# Reshaping a minibinder against a PTS sugar transporter subunit IIA

The target is subunit IIA of a PTS sugar transporter from Enterocloster, or possibly one domain of it. The binder is a helical protein of 94 residues.

Target sequence: MAVLEKNQIITGEKFENKEALFKYVGKIALENGIIDSVDGFVEGLFEREHEMSTCFEDGIAIPHCRNASVKTAAIFIVRSMNAVEWDAQHNQADFIVLLAVPMGENDTHINLLSCVARKLVDETFKKKILALTDAGELYLSFNEVITK

Starting binder: MKKKLTSEEIEEVFGSDEMFENLQKISKKLGIAEDNRVFPLLYAKRAFEAAENEGEDVFDELYEKYPKRLGISEEEWDEIYDAVDEAIDEILNR

Predicted structure:
């Protein structure tokens, strides 16, 4: 039940906007059987974003959705080479922790969100991951805390 | 409480189960949607750090900004911040 795999860490990419970032992740998710529709996946993420921006501080955003197009729970880490405008208040994000879970898995959704949020309040962990640019190191850091 | 916390105490308090649970309870009471209840923890720690280390101007700015992001009133945000103070007392006085 691994929600995070090595190929779910994305580095070295630039994105024109939030939609482009979501589509890029959706393409990978589709190729790996995590979702069955890129359009449904992206729509679910935007529906959530319209309720309340998922932008935090320090360039971090936590987009998430629970949605029918998602077949298995997954976390993607995107370290964008450029800042992406995230909301109507012009907050910028370049470190994205994206969560996607199947429609019937609300408990999993809440537990993963809570796990991620509690690690992001850990200043040592947050400083560590914001300084990493290597996908392998990012994977090891997140896999250690998420699979527990 | 007028005691200024060290950086280590801030990390201990905001990393605790007690803080997380207190904020989940107040978020539920205030009608914050379940998948948004992680944001009060993130926002409260950032606001608390500003008050302790960055000055009242920064704290006041965040105190205005965060309730708007959560879709709650400043009075409701006061209730969240009171739950923060309560959790701090529980953790440091147990």

The site on the target spans a helical stretch from N106 to E123, the helix bearing R48, a loop from M52 to E57, and nearby I62, H64 and N91. The binder's third helix lies across it, flanked by its other helices and loops.

All structures and outcomes here are predicted by computer, not measured. Each variant is compared with the parent, the best design so far. Changes always refer to the binder and come in groups, so single changes can only be judged by inference.

## 1. N36W + V38Y + R46K + R69N

Loop residue N36 hydrogen-bonds to target R48, and V38 rests against target L113 and A117. R46 touches target E57, with which R69 forms a salt bridge.

The modelled interface deteriorates sharply, and the binder has no reliable placement. Tryptophan and tyrosine may be too bulky here.

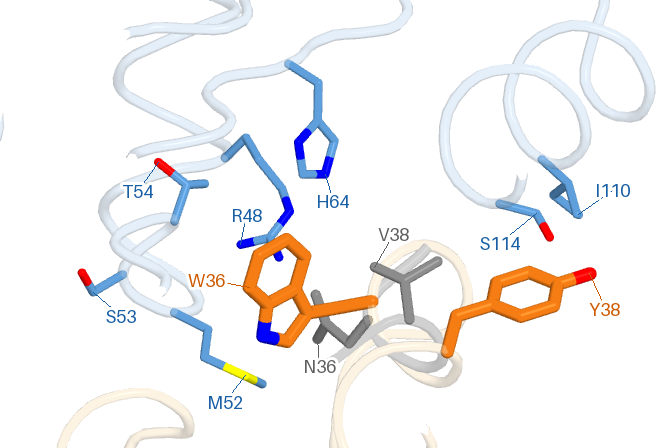
N36W and V38Y near target R48, M52 and I110, with old side chains gray, new ones orange and target residues blue. These views use one predicted model apiece and draw its polar contacts as dashes; some don't hold up in repeat predictions, and the text doesn't count them.

## 2. S16Q + E34L + F39Y

S16's backbone hydrogen-bonds to target R118, and E34 to target N106. In helix 3, F39 lies against target M52 and T54.

The modelled interaction gets much weaker, leaving the binding position uncertain. Leucine cannot replace E34's side-chain hydrogen bond, and tyrosine may push a hydroxyl into a tight space.

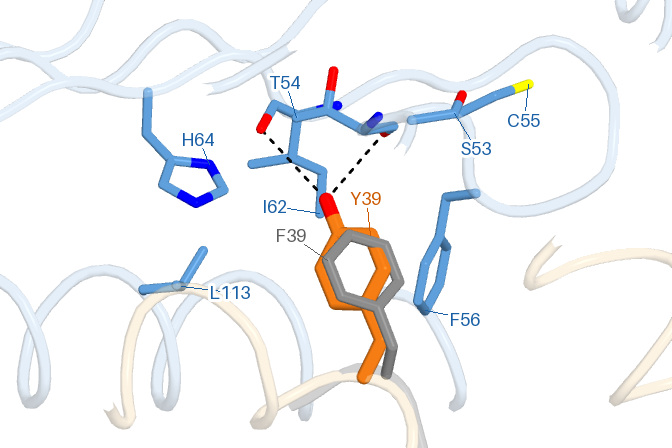
F39Y beside target T54, F56 and I62.

## 3. F14L + F20W + D35I + E49H

F14 grazes target V121, and F20 covers target S114 and R118. D35 forms a salt bridge with target R48, while E49 sits near the similarly charged target E123.

This variant's modelled interface is far poorer. W20 keeps the old contacts, and I35 gains a backbone hydrogen bond to target H64. However, isoleucine cannot pair with R48's charge, a plausible cost.

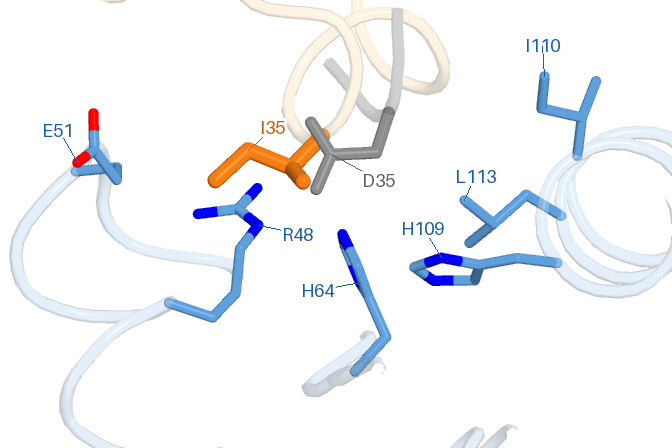
D35I with target R48, E51 and H64.

## 4. N36K + L42V + K45Y + R69L

N36 meets target R48, and R69 target E57. In helix 3, L42 nestles against target F56, A117 and L120, and K45 hydrogen-bonds to target V121's backbone.

The modelled interface deteriorates badly, with no dependable arrangement. Lysine may repel R48, and valine may underfill the hydrophobic patch.

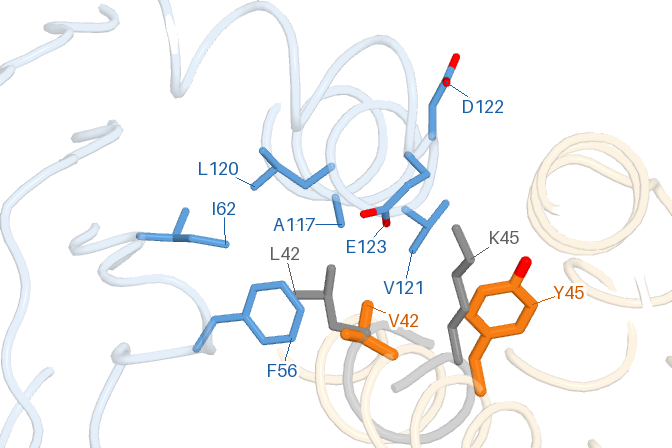
L42V and K45Y, overlaid on the parent's pose, near target F56, A117 and V121.

## 5. D17N + L41A + L42H

D17 forms a salt bridge with target R118. L41 leans on target R118 and V121, beside L42's hydrophobic contacts.

A much weaker modelled interaction results. N17 keeps only a hydrogen bond, and A41 scarcely reaches V121. H42 hydrogen-bonds to target A117's backbone, but that probably cannot repay lost packing and a polar ring among greasy neighbours.

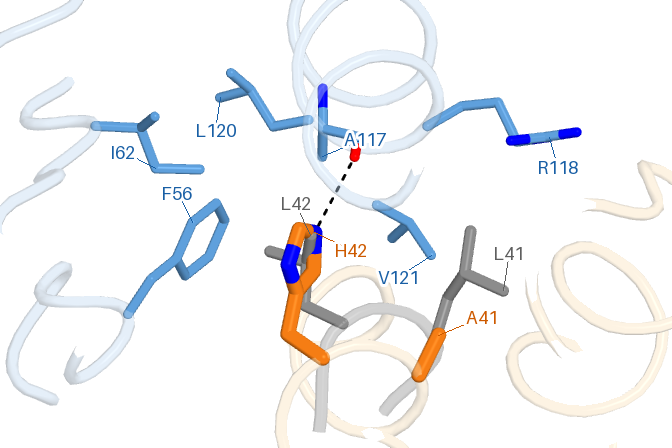
L42H and L41A facing target F56, A117, R118 and V121.

## 6. L41F + Y43F + D60N + R69Q

L41 touches target R118 and V121, and Y43 target F56. In helix 4, D60 has no lasting contact, while R69 bonds to target E57 and N91.

The modelled interface improves, and this variant becomes the parent. F41 also reaches target A117, and F43 stays against F56. Q69 trades arginine's bonds for hydrogen bonds to the backbone of target S53 and C55. Glutamine's amide may have the right reach to grip this loop.

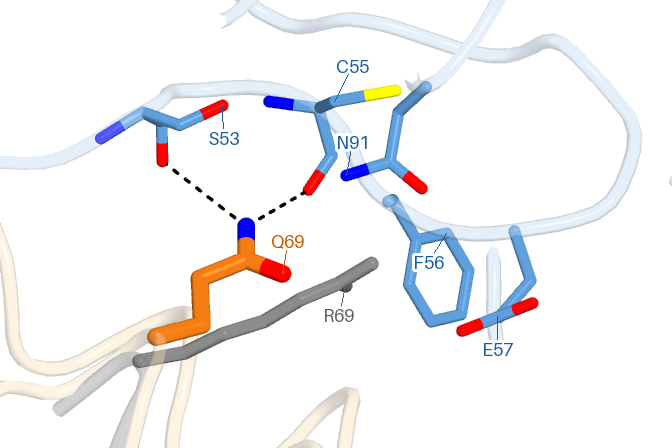
R69Q beside target S53, C55 and E57.

## 7. F14L + E34D + L62Y + Y66E

F14 brushes target V121, and L62 target E57. E34 contacts target N106 and I110, and Y66 hydrogen-bonds to E57.

The modelled interaction weakens greatly, and no convincing complex emerges. E66 would bring negative charge up to E57, while the shorter D34 may miss N106.

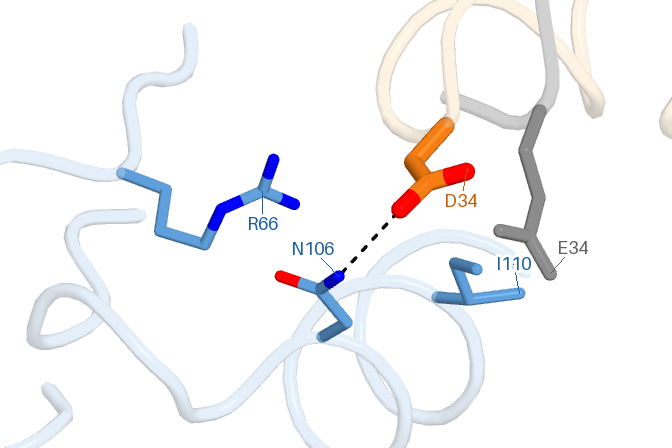
E34D near target N106 and I110.

## 8. K4R + N36F + L42M

K4 has no stable target contact. N36 touches target R48 and M52, and L42 target F56 and A117.

The modelled interaction gets stronger, so all three changes join the parent. F36 spreads across target R48, E51, M52 and H64, and neighbouring D35 now hydrogen-bonds to H64. M42 extends to target I62 and V121, although F41 leaves A117. Fuller packing from a flat ring and a flexible chain likely explains the gain.

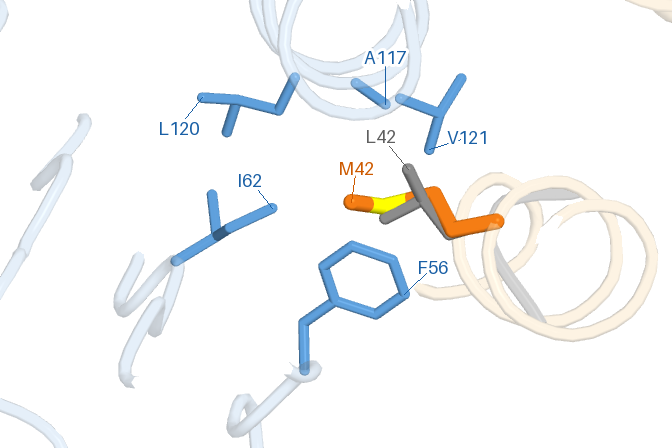
L42M among target F56, I62, A117 and V121.

## 9. E11H + D17A + F20H + K45N

E11, in helix 1, hydrogen-bonds to target E123's backbone. D17 and F20 hold target R118, and K45 meets target V121.

Here the modelled interface deteriorates severely. H11 bonds to R118, but A17 and H20 lose touch with the target, and N45 hardly meets it. The backbone bonds from G15 and S16 to R118 also vanish, suggesting that one new contact cannot replace this network.

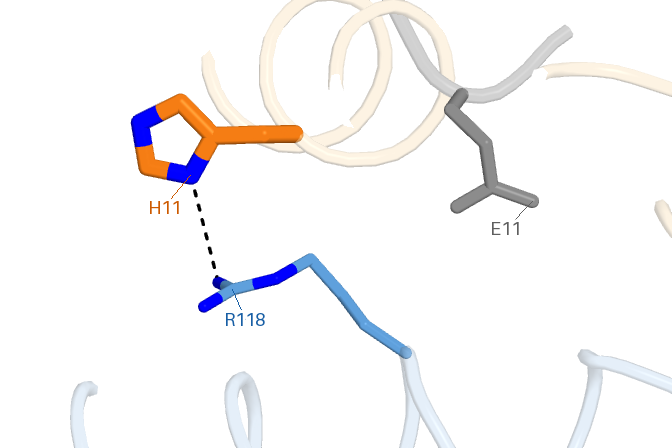
E11H near target R118, with the parent overlaid on the new pose.

## 10. D35N + M42V + L62I

D35 engages target R48 and H64, M42 fills the patch by target F56, and L62 skims target E57.

The modelled interaction is far weaker, and its geometry is unresolved. Asparagine removes D35's charge and valine again shortens position 42. Either could be responsible.

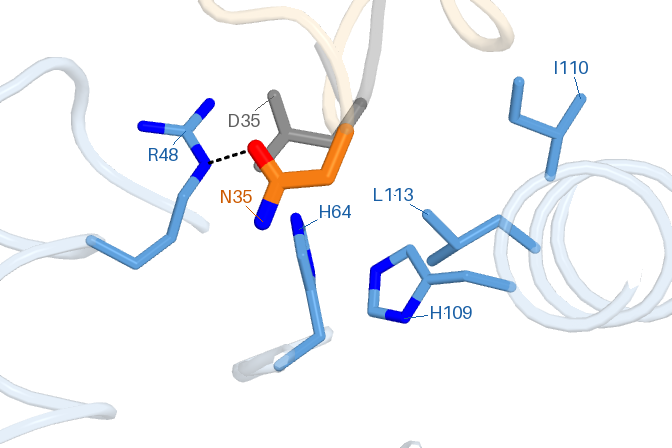
D35N beside target R48 and H64.

## 11. G15R + F41L + K65R

G15's backbone bonds to target R118, and F41 rests on target R118 and V121. K65 bonds to target E57 and N91.

The modelled interface worsens considerably. Both new arginines keep a bond, but R65 loses N91, L41 makes no steady contact, and Q69 releases the target loop. Leucine did make contact in the starting design, so its fit seems to depend on its surroundings.

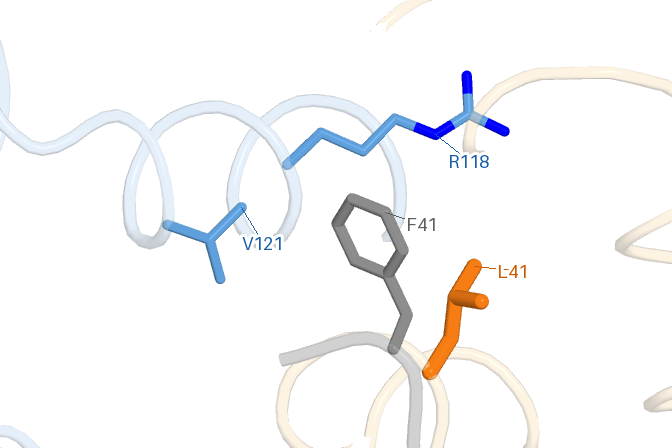
F41L opposite target R118 and V121.

## 12. E11D + F20M + D35H + K65N

E11 touches target E123, and F20 target S114 and R118. D35 and K65 form salt bridges with target R48 and E57, respectively.

The modelled interaction loses much of its strength. M20 preserves its contacts and H35 hydrogen-bonds to target E51, but D11 loses its hold on E123. Both salt bridges disappear, probably the larger cost.

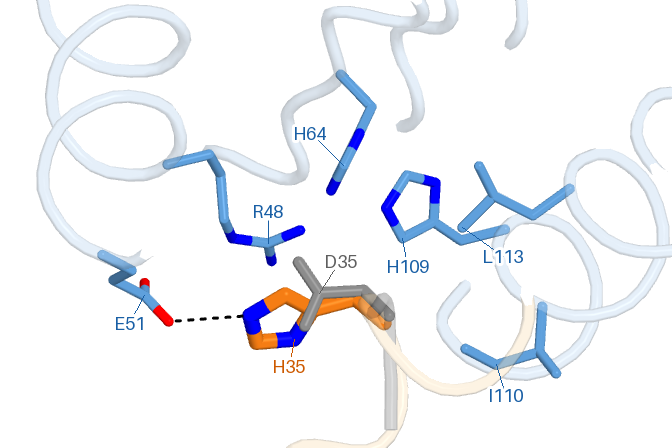
D35H with target R48, E51 and H64.

## 13. F39L + F43E + K45R + E49F

Along helix 3, F39 contacts target M52, T54 and I62, and F43 target F56. K45 bonds to target V121, and E49 lies near target E123.

A steep deterioration of the modelled interface follows. L39 retains only M52, E43 sets a charge against F56, R45 loses the hydrogen bond, and F49 finds no partner. Poorer hydrophobic coverage is a likely cause.

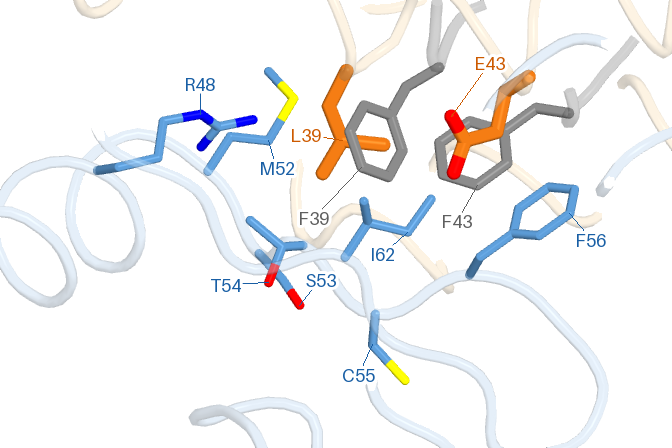
F39L and F43E by target M52, T54, F56 and I62.

## 14. E11K + F36H + E79Q

E11 touches target E123, and F36 covers target R48, E51, M52 and H64. E79, in helix 5, makes no regular contact.

The modelled interface is essentially unchanged, and the parent stays. H36 keeps all these contacts except H64, suggesting that a similarly sized ring suffices. K11 only grazes target D122, while K45 gains a salt bridge with E123.

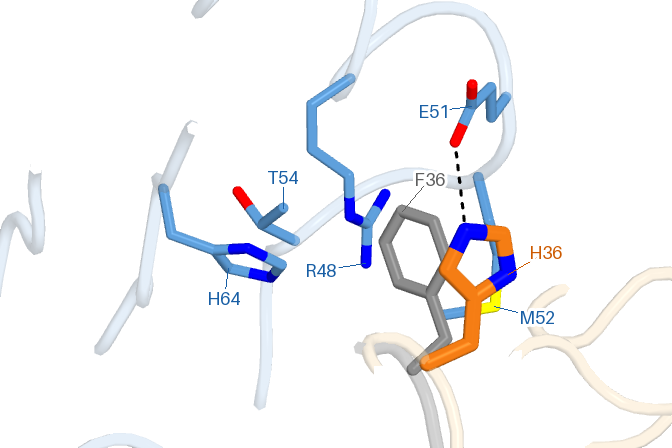
F36H against target R48, E51, M52 and H64.

## 15. E34I + D35L + Y66F

E34 hydrogen-bonds to target N106, D35 to target H64, and Y66 to target E57. D35 also pairs with target R48.

The modelled interaction gets far weaker, with no trustworthy placement. All three replacements remove side-chain polar groups, which probably leaves these partners unsatisfied.

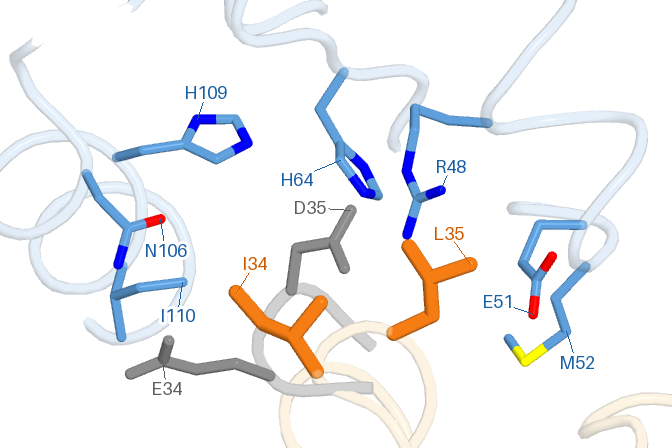
D35L and E34I, overlaid on the parent's pose, near target R48, H64 and N106.

## 16. E11R + F20R + Q69K

E11 meets target E123, F20 lies against target R118, and Q69 bonds to the backbone of target S53 and C55.

The modelled interface deteriorates heavily, and the binder's position becomes unclear. R20 may repel R118, and lysine cannot both donate and accept hydrogen bonds as glutamine does.

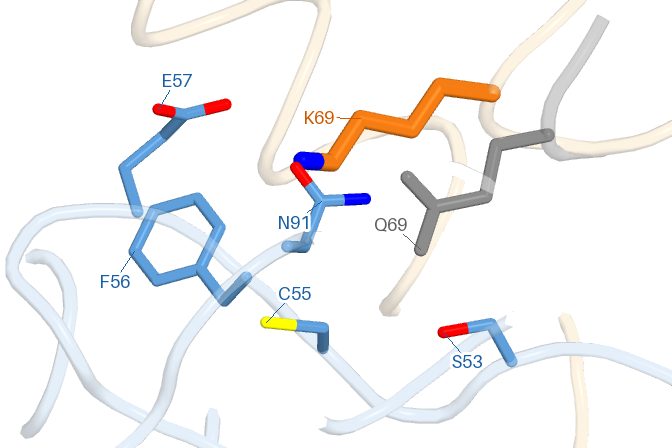
Q69K, overlaid on the parent's pose, near target S53, C55 and E57.

## What this target wants from a binder

The best design is variant 8, carrying K4R + N36F + L41F + L42M + Y43F + D60N + R69Q. Its modelled interface is confidently predicted and greatly improved over the start.

Final binder: MKKRLTSEEIEEVFGSDEMFENLQKISKKLGIAEDFRVFPFMFAKRAFEAAENEGEDVFNELYEKYPKQLGISEEEWDEIYDAVDEAIDEILNR

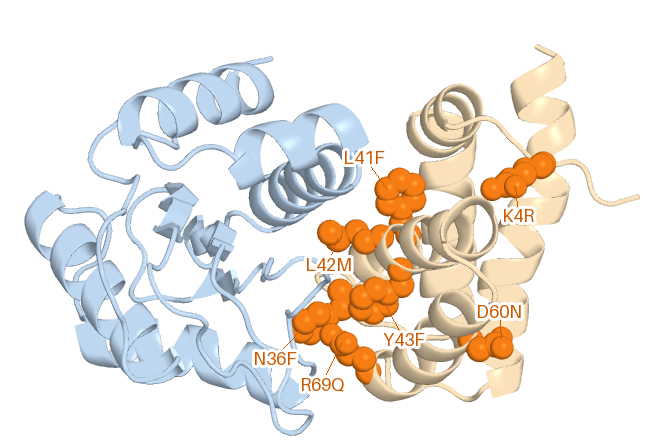
The final complex, with the target pale blue, the binder pale orange and changed side chains as orange spheres.

The predictions favor a hydrophobic face on helix 3: compact V38, aromatic F39, F41 and F43, and flexible M42, covering the target from M52 and F56 across to A117 and V121. At binder position 36 they favor a single ring, phenylalanine or histidine.

Around this core, they favor acidic D17 and D35 against target R118 and R48, with F20 also covering R118. E34 supplies a hydrogen bond to target N106, K65 and Y66 hold target E57, and Q69's amide meets the target loop's backbone. Position 11 appears less demanding.

The predictions argue against shrinking positions 41 and 42, removing D35's charge, adding polar groups to the core, or placing like charges beside target R48, E57 or R118. These preferences come from grouped changes and remain experimentally untested.